# Side-chain edits in an antibody Fv modelled against oxalate decarboxylase OxdC

Target, bacterial oxalate decarboxylase OxdC (possibly a single domain): MFVYNKDVELSDLGGGVSRKILAYSDNIMSCEVYFETGAIGALHHHPHEQLTYVLSGSFEFTIGDEKKIVNQGDVLYKQPNVEHGCVCLEKGVLLDNFTPMRRDFIE

Starting Fv, numbered sequentially within VH and within VL: VH: QVQLQQSGAELVKPGASVKISCKASGYTFTSFPINWVKQRPGKGLEWIGQIHPRDGYTNYNGKFKGKATLTADKSSSTAYMQFSSLTSEDSAVYFCARENLDFDPKFDYWGQGTTLTVSS VL: DIQMTQTTSSLSASLGDRVSISCRASQDIFNFLNWYQQKPDGTVKLLIHYASRLHSGVPSRFSGSGFGTDYSLTITNLEQEDIATYFCQQVFNHPWTFGAGTKLEIK

Here is the predicted structure of the unmutated complex.
């Protein structure tokens, strides 16, 4: 399966945040998430494991009790049910990978 | 059609236990958390807690820790809330609600409510 | 805990009127606010999420607005079916909390 980024719909999530759902199967999902400067990814948790790659920009992430600034090329691991959220410091894009897929995004 | 069907009204004595069920249909049960909400007559709504059916992970309002226990059965697509040591303050209508967590949390579908009466 | 205050406990209006229901948070909740409708028979439905986003299938005469600590639900062109109690809910921080409700009656 080939998914071409230019063909993927950009969905407005609100609060200066938008998303492209790229490719997925039952066991994995990739999304790009676009943040305007100052946009907030609220604190939350879910059972899905998550890897987040910073494709561009700068973010302050909270993961559990840790708060760190991450920049382009940095990667974050979020274990099942860990509380996490972020604030966008410089307009940027995150690549979120979930296992299993976030079926709630498409139902 | 997404539906949450709750078990029927309960009349119980103080000190007893009760288990209220919430049967889900019309969607993938393991993909969405189930939340429980208490409503007393003339009072607002109180969030009791949530459970994610995929792994059984729970989070409780501190007011209900030790009072309520949330469980889920994937094979029957049913969530449960069990109360122990009931008092008259537990008399209320109890709702289950499906949580949609895509960006912002919201309860997009609600059960019909289960009336619990604790009476001596 | 974040306290949600709906100062008006009941409101009476005529068919065709425009009404606004206020909801105030004890701290900034960054638009993580929902509005629910509870009909007299006890059924509850989501109307608005993220302060201003209309839930699917909800009539466009319902709208939400606000930011920071101050939010409102506006209903235009009131209809008989709008007889209900309206609750706000913050979903910014656990425990999630609701306002006490505003009962709308049509005279």
């Amino acid at each position: 399966m080939f998914v071409y980024n230019k063909d993927v719909e950009l969905s407005d999530l609100g609060g200066g945040v938008s998303r492209k759902i790229l490719a997925y199967s039952d066991n994995i999902m990739s999304c790009e998430v676009y943040f305007e400067t100052g946009a907030i990814g609220a604190l939350h948790h879910h059972p899905h494991e998550q890897l987040t790659y910073v494709l561009s920009g700068s973010f302050e992430f909270t993961i559990g009790d840790e708060k760190k600034i991450v920049n382009q090329g940095d990667v974050l691991y979020k274990q099942p049910n860990v509380e996490h959220g972020c604030v966008c410091l410089e307009k940027g894009v995150l690549l979120d990978n979930f296992t299993p897929m976030r079926r709630d995004f498409i139902e | 059609q997404v539906q949450l069907q709750q078990s029927g009204a309960e009349l119980v004595k103080p000190g007893a236990s009760v288990k209220i069920s919430c049967k889900a249909s019309g969607y993938t049960f393991t993909s969405f958390p189930i939340n429980w909400v208490k409503q007393r007559p003339g009072k607002g709504l109180e969030w009791i807690g949530q459970i994610h059916p995929r792994d059984g992970y729970t989070n409780y309002n501190g007011k209900f820790k030790g009072k309520a226990t949330l469980t889920a059965d994937k094979s029957s697509s049913t969530a449960y809330m069990q109360f122990s040591s009931l008092t008259s303050e537990d008399s209320a209508v109890y709702f289950c609600a499906r949580e949609n967590l895509d960006f912002d949390p919201k309860f997009d579908y609600w059960g019909q409510g289960t009336t619990l009466t604790v009476s001596s | 805990d974040i306290q949600m205050t709906q100062t008006t406990s009941s409101l009476s209006a005529s068919l065709g009127d425009r009404v606004s229901i206020s909801c105030r948070a004890s701290q900034d909740i960054f638009n993580f606010l929902n509005w629910y409708q509870q009909k007299p028979d006890g059924t509850v439905k989501l109307l608005i999420h993220y302060a201003s986003r209309l839930h699917s299938g909800v009539p466009s005469r319902f709208s939400g607005s606000g930011f920071g600590t101050d939010y409102s639900l506006t209903i235009t062109n009131l209809e008989q079916e709008d007889i209900a109690t309206y609750f706000c809910q913050q979903v910014f921080n656990h425990p999630w909390t609701f306002g006490a409700g505003t009962k709308l009656e049509i005279k």

All structures and outcomes below came from prediction, and binding was never measured.

1. The first mutant carried VL F30->H, in CDR-L1, where the phenylalanine rested against target I40. It scored above the starting design and became the baseline. Histidine kept the I40 contact, and VL R53 gained one with target G14. A smaller, more polar ring may suit a partly exposed site, although the contacts did not establish this.

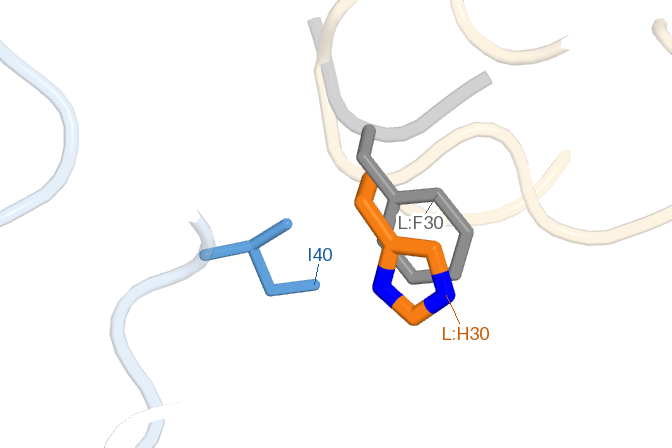
VL F30->H beside target I40, with the old side chain in gray, the new one in orange and target residues in blue. The close-ups each come from a single predicted structure, whose polar contacts are dashed; the description keeps to bonds found in a majority of the models.

2. VH Y27->K replaced a CDR-H1 tyrosine that only grazed target E107. The result was a large predicted loss. Lysine found no lasting partner despite the nearby acid, and VH T28 lost its packing on target R103 and its hydrogen bonds to E107. The ring probably supported the loop that positioned T28.

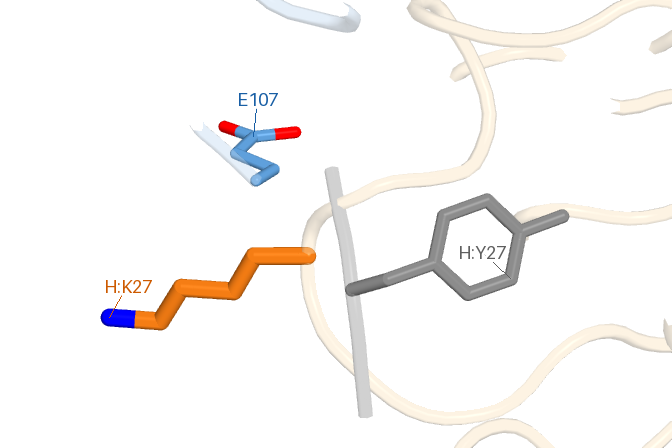
VH Y27->K near target E107.

3. VH F103->D altered the CDR-H3 residue that lay across target L13, G14 and V17. The edit was computed to be strongly unfavorable, and the mutant could not be placed reliably on the target. A short, charged side chain was presumably a poor match for this nonpolar strand surface.

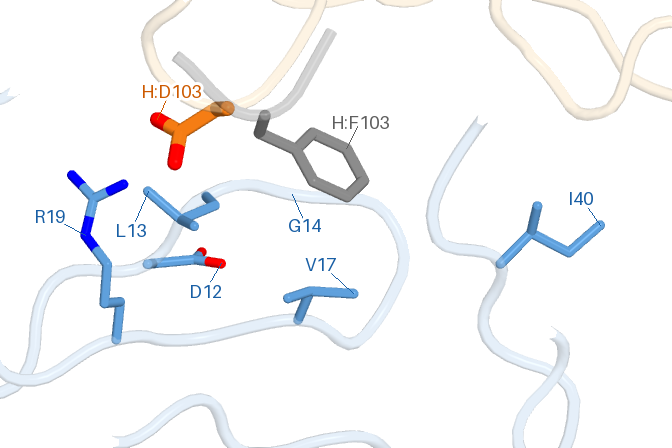
VH F103->D, overlaid on the baseline pose, with target L13, G14 and V17.

4. In CDR-H2, VH H52->Y enlarged a ring that packed against target P47. This mutant scored below the baseline. Tyrosine retained P47 and also reached target H46, so the added contact brought no benefit, perhaps because the larger ring crowded the loop.

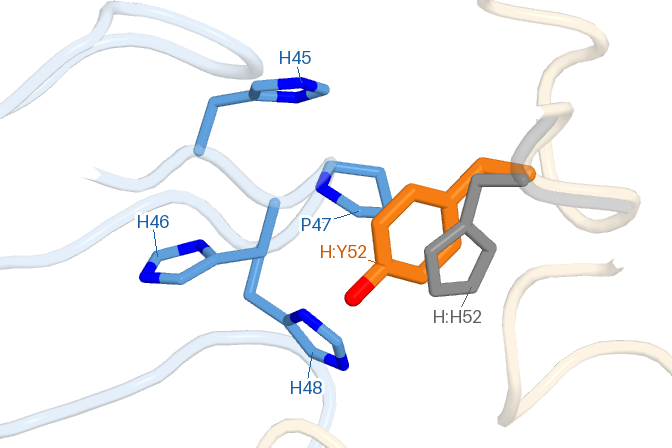
VH H52->Y beside target H46 and P47.

5. VH R54->T was combined with VH D102->F. The arginine, in CDR-H2, had lain against target P47 and P100, while the aspartate, in CDR-H3, had formed a salt bridge with target R19 and touched F105. The predicted loss was large, and no dependable binding pose emerged. Shortening one side chain and removing the other's charge could each have contributed.

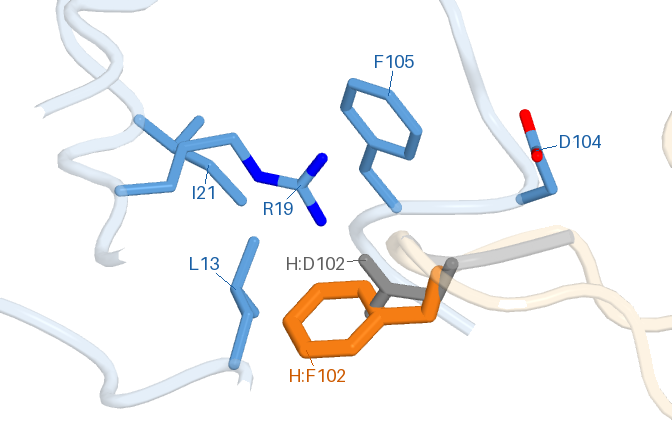
VH D102->F with target R19 and F105.

6. VH H52->Y, at the P47 contact, was next paired with VH L101->I, which replaced a CDR-H3 leucine touching target H44. The pair scored far below the baseline. Tyrosine again met H46 and P47, while isoleucine contacted target R102 instead of H44. VH D55 lost its packing on P47, and VH N59 its packing on target H45. Since the tyrosine alone had cost less, isoleucine probably added to the penalty.

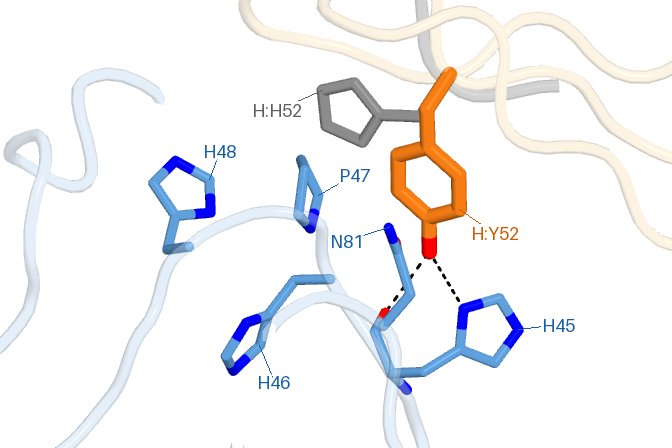
VH H52->Y with target H45, H46 and P47.

7. This mutant carried VH Y57->M and VL F32->Y. The CDR-H2 tyrosine had packed on target H45 and N81, and the CDR-L1 phenylalanine on target I40 and A42. It was expected to be a much weaker binder. Methionine kept only N81, VH Q50 lost its hydrogen bond to H45, and VH N59 exchanged packing on H45 for a hydrogen bond. The new VL tyrosine still touched A42 and hydrogen-bonded to the I40 and A42 backbone. These bonds may not have offset the disturbance around H45, but neither edit was tested alone.

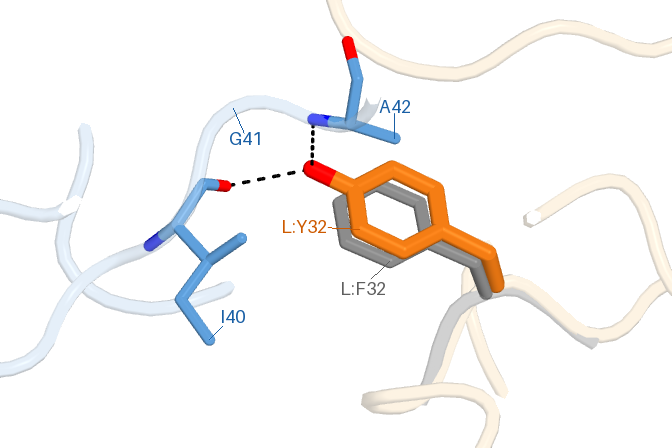
VL F32->Y with target I40, G41 and A42.

8. VH L101->M changed the leucine that touched target H44. The edit was computed to be favorable and entered the baseline. Methionine packed on target H46 instead, while VL F32 lost contact with I40 and VL R53 with G14. A flexible, unbranched chain plausibly fitted this histidine-rich loop more easily.

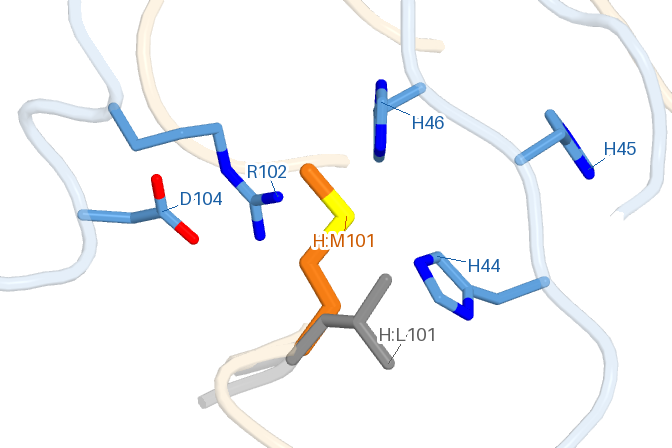
VH L101->M with target H44, H45 and H46.

9. VH R54->Y, over target P47 and P100, was made together with VL Y50->F, in CDR-L2 over target G14 and G15. The pair gave a predicted gain, and both were carried forward. Each new ring kept its predecessor's partners, although VH D55 lost packing on P47 and VL R53 lost a hydrogen bond to the target L13 backbone. Aromatic faces generally pack well on prolines and glycines, but the gain could not be assigned to either edit.

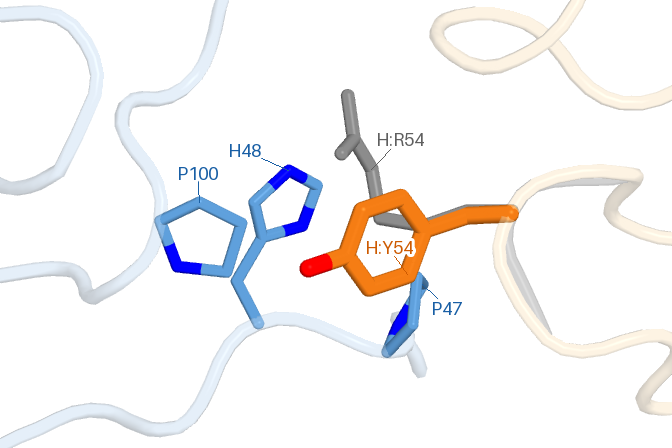
VH R54->Y with target P47 and P100.

10. VH F32->Q replaced a CDR-H1 ring lying against target D104 and E107. The mutant scored about level with the baseline and was not adopted. Glutamine kept only D104, and VH T28 lost its backbone hydrogen bond to E107. New contacts of VH D55 with P47 and VH M101 with D104 may have compensated.

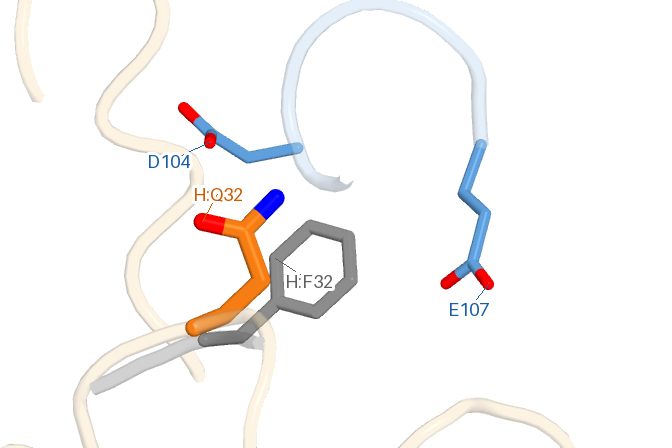
VH F32->Q with target D104 and E107.

11. VH M101->I changed the residue now packed on target H46. It was computed to be unfavorable. Isoleucine gave up H46 and merely brushed target H45, R102 and D104. Branching close to the backbone probably limited its reach, consistent with mutant 6.

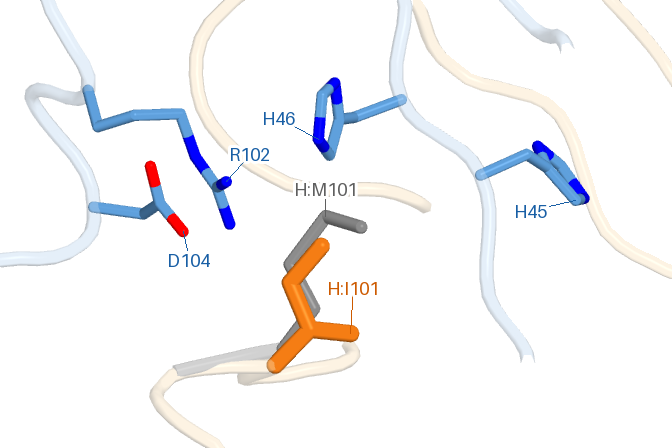
VH M101->I with target H45, H46, R102 and D104.

12. VH Y54->N replaced the ring spanning target P47 and P100. A large predicted loss followed. Asparagine reached only P47, and new contacts of VH H52 with H45 and VH M101 with D104 did not make up the difference. The site appeared to need a side chain long enough to cover both prolines, as arginine and tyrosine had.

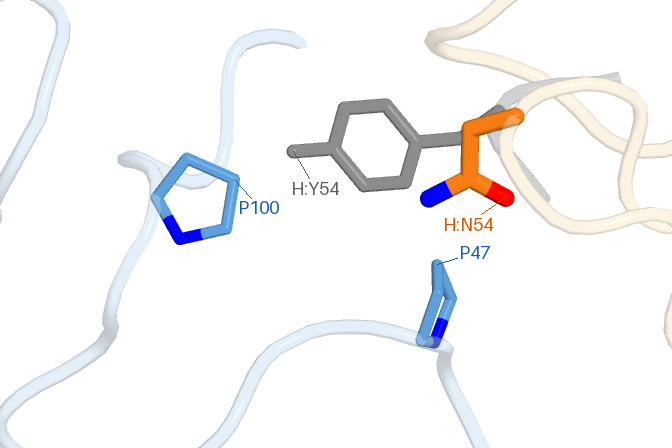
VH Y54->N with target P47 and P100.

13. In CDR-L2, VL R53->K exchanged an arginine that hydrogen-bonded to the backbone of target D12. The prediction was essentially unchanged, and the baseline stood. Lysine bonded to the backbone of both D12 and L13, with no evident benefit, perhaps because water competes for such bonds at the edge of an interface.

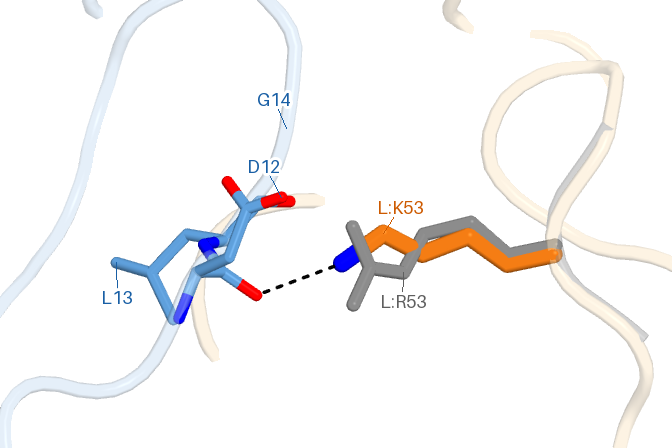
VL R53->K with target D12, L13 and G14.

14. VH D102->Y accompanied VL F50->V. The aspartate had paired with target R19 and touched F105, and the phenylalanine had covered target G14 and G15. The mutant was expected to be a weaker binder. Tyrosine packed on L13, R19 and F105 and made a backbone hydrogen bond with R19, whereas valine reached only G14. VH F103 shifted from G14 to target G41, VH M101 gained a backbone hydrogen bond with target R102, and VL F32 regained I40. Losing the salt bridge, the cover over the glycines, or both may have outweighed these additions.

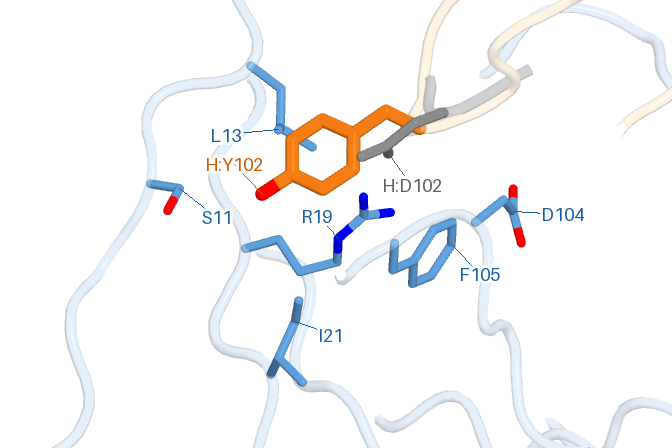
VH D102->Y with target L13, R19 and F105.

15. VH F103->L put an aliphatic side chain in place of the ring on target L13, G14 and V17. It scored below the baseline. Leucine held only L13, suggesting that nonpolar character was insufficient without the breadth of the ring.

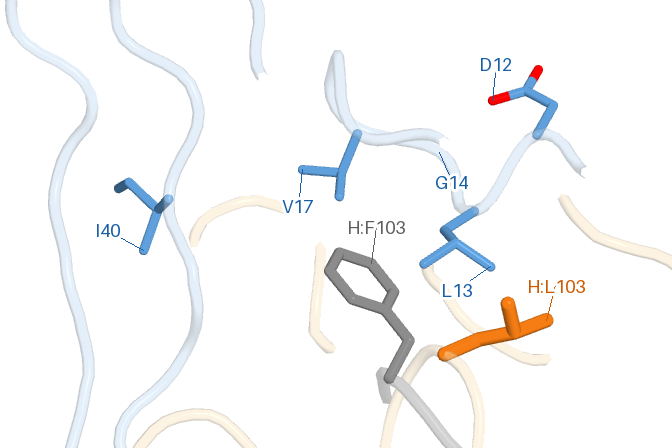
VH F103->L with target L13, G14 and V17.

16. VH F103->Q placed an amide at the same L13, G14 and V17 patch. This edit was computed to be strongly unfavorable. Glutamine also held only L13, and VH M101 lost its contact with target H46. Polarity probably compounded the loss of coverage, since leucine had cost less.

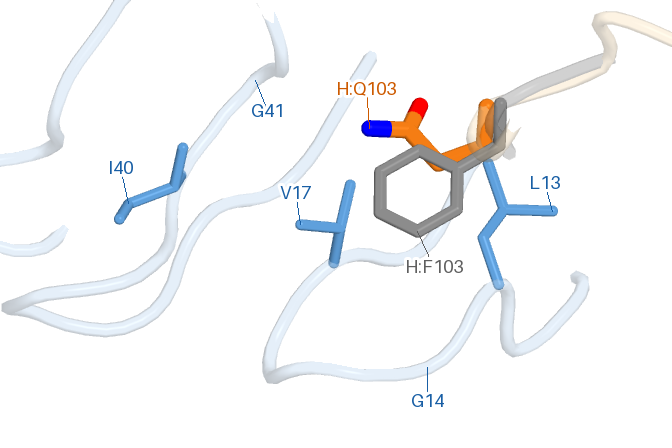
VH F103->Q with target L13, G14 and V17.

17. VL R53->H replaced the arginine bonded to the target D12 backbone. The predicted effect was about neutral, and arginine was retained. Histidine lost the bond and only skimmed target L13 and G14, which suggested that this bond contributed little.

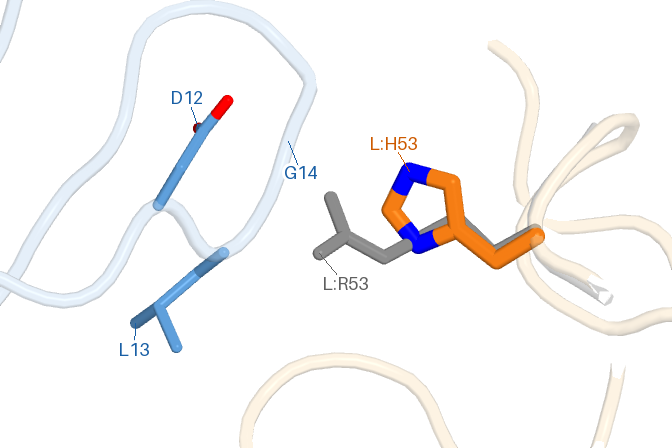
VL R53->H with target D12, L13 and G14.

The best design was mutant 9, which combined VH R54->Y, VH L101->M, VL F30->H and VL Y50->F. It scored far above the starting Fv, and its interface was predicted with confidence.

Final Fv: VH: QVQLQQSGAELVKPGASVKISCKASGYTFTSFPINWVKQRPGKGLEWIGQIHPYDGYTNYNGKFKGKATLTADKSSSTAYMQFSSLTSEDSAVYFCARENMDFDPKFDYWGQGTTLTVSS VL: DIQMTQTTSSLSASLGDRVSISCRASQDIHNFLNWYQQKPDGTVKLLIHFASRLHSGVPSRFSGSGFGTDYSLTITNLEQEDIATYFCQQVFNHPWTFGAGTKLEIK

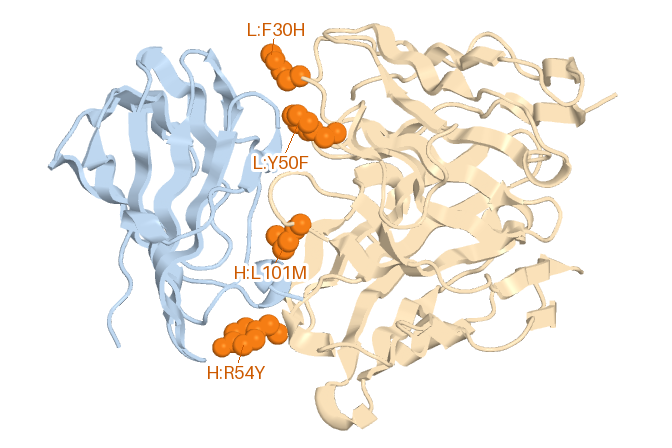
The final complex, with the target in pale blue, the Fv in pale orange and the side chains that differ from the start as orange spheres.

The predictions favored broad, well-fitted side chains on the target's nonpolar patches: phenylalanine at VH 103 over L13, G14 and V17, and a long or aromatic residue at VH 54 across P47 and P100. Beside the target's histidine loop, they favored flexible methionine at VH 101 and compact histidine at VH 52. VH Y27 appeared to support the contacts of VH T28 with target R103 and E107, and histidine was preferred to phenylalanine at VL 30, beside target I40.

Support was less direct for VH D102 opposite target R19, VH Y57 on H45, VL F32 on A42 and a ring at VL 50 over G14 and G15, because these changed only in pairs. VH 32 and VL 53 tolerated the replacements tried. The predictions argued against smaller or polar residues at VH 103, short ones at VH 54, isoleucine at VH 101, tyrosine at VH 52 and lysine at VH 27, and additional contacts were not in themselves a sign of stronger predicted binding.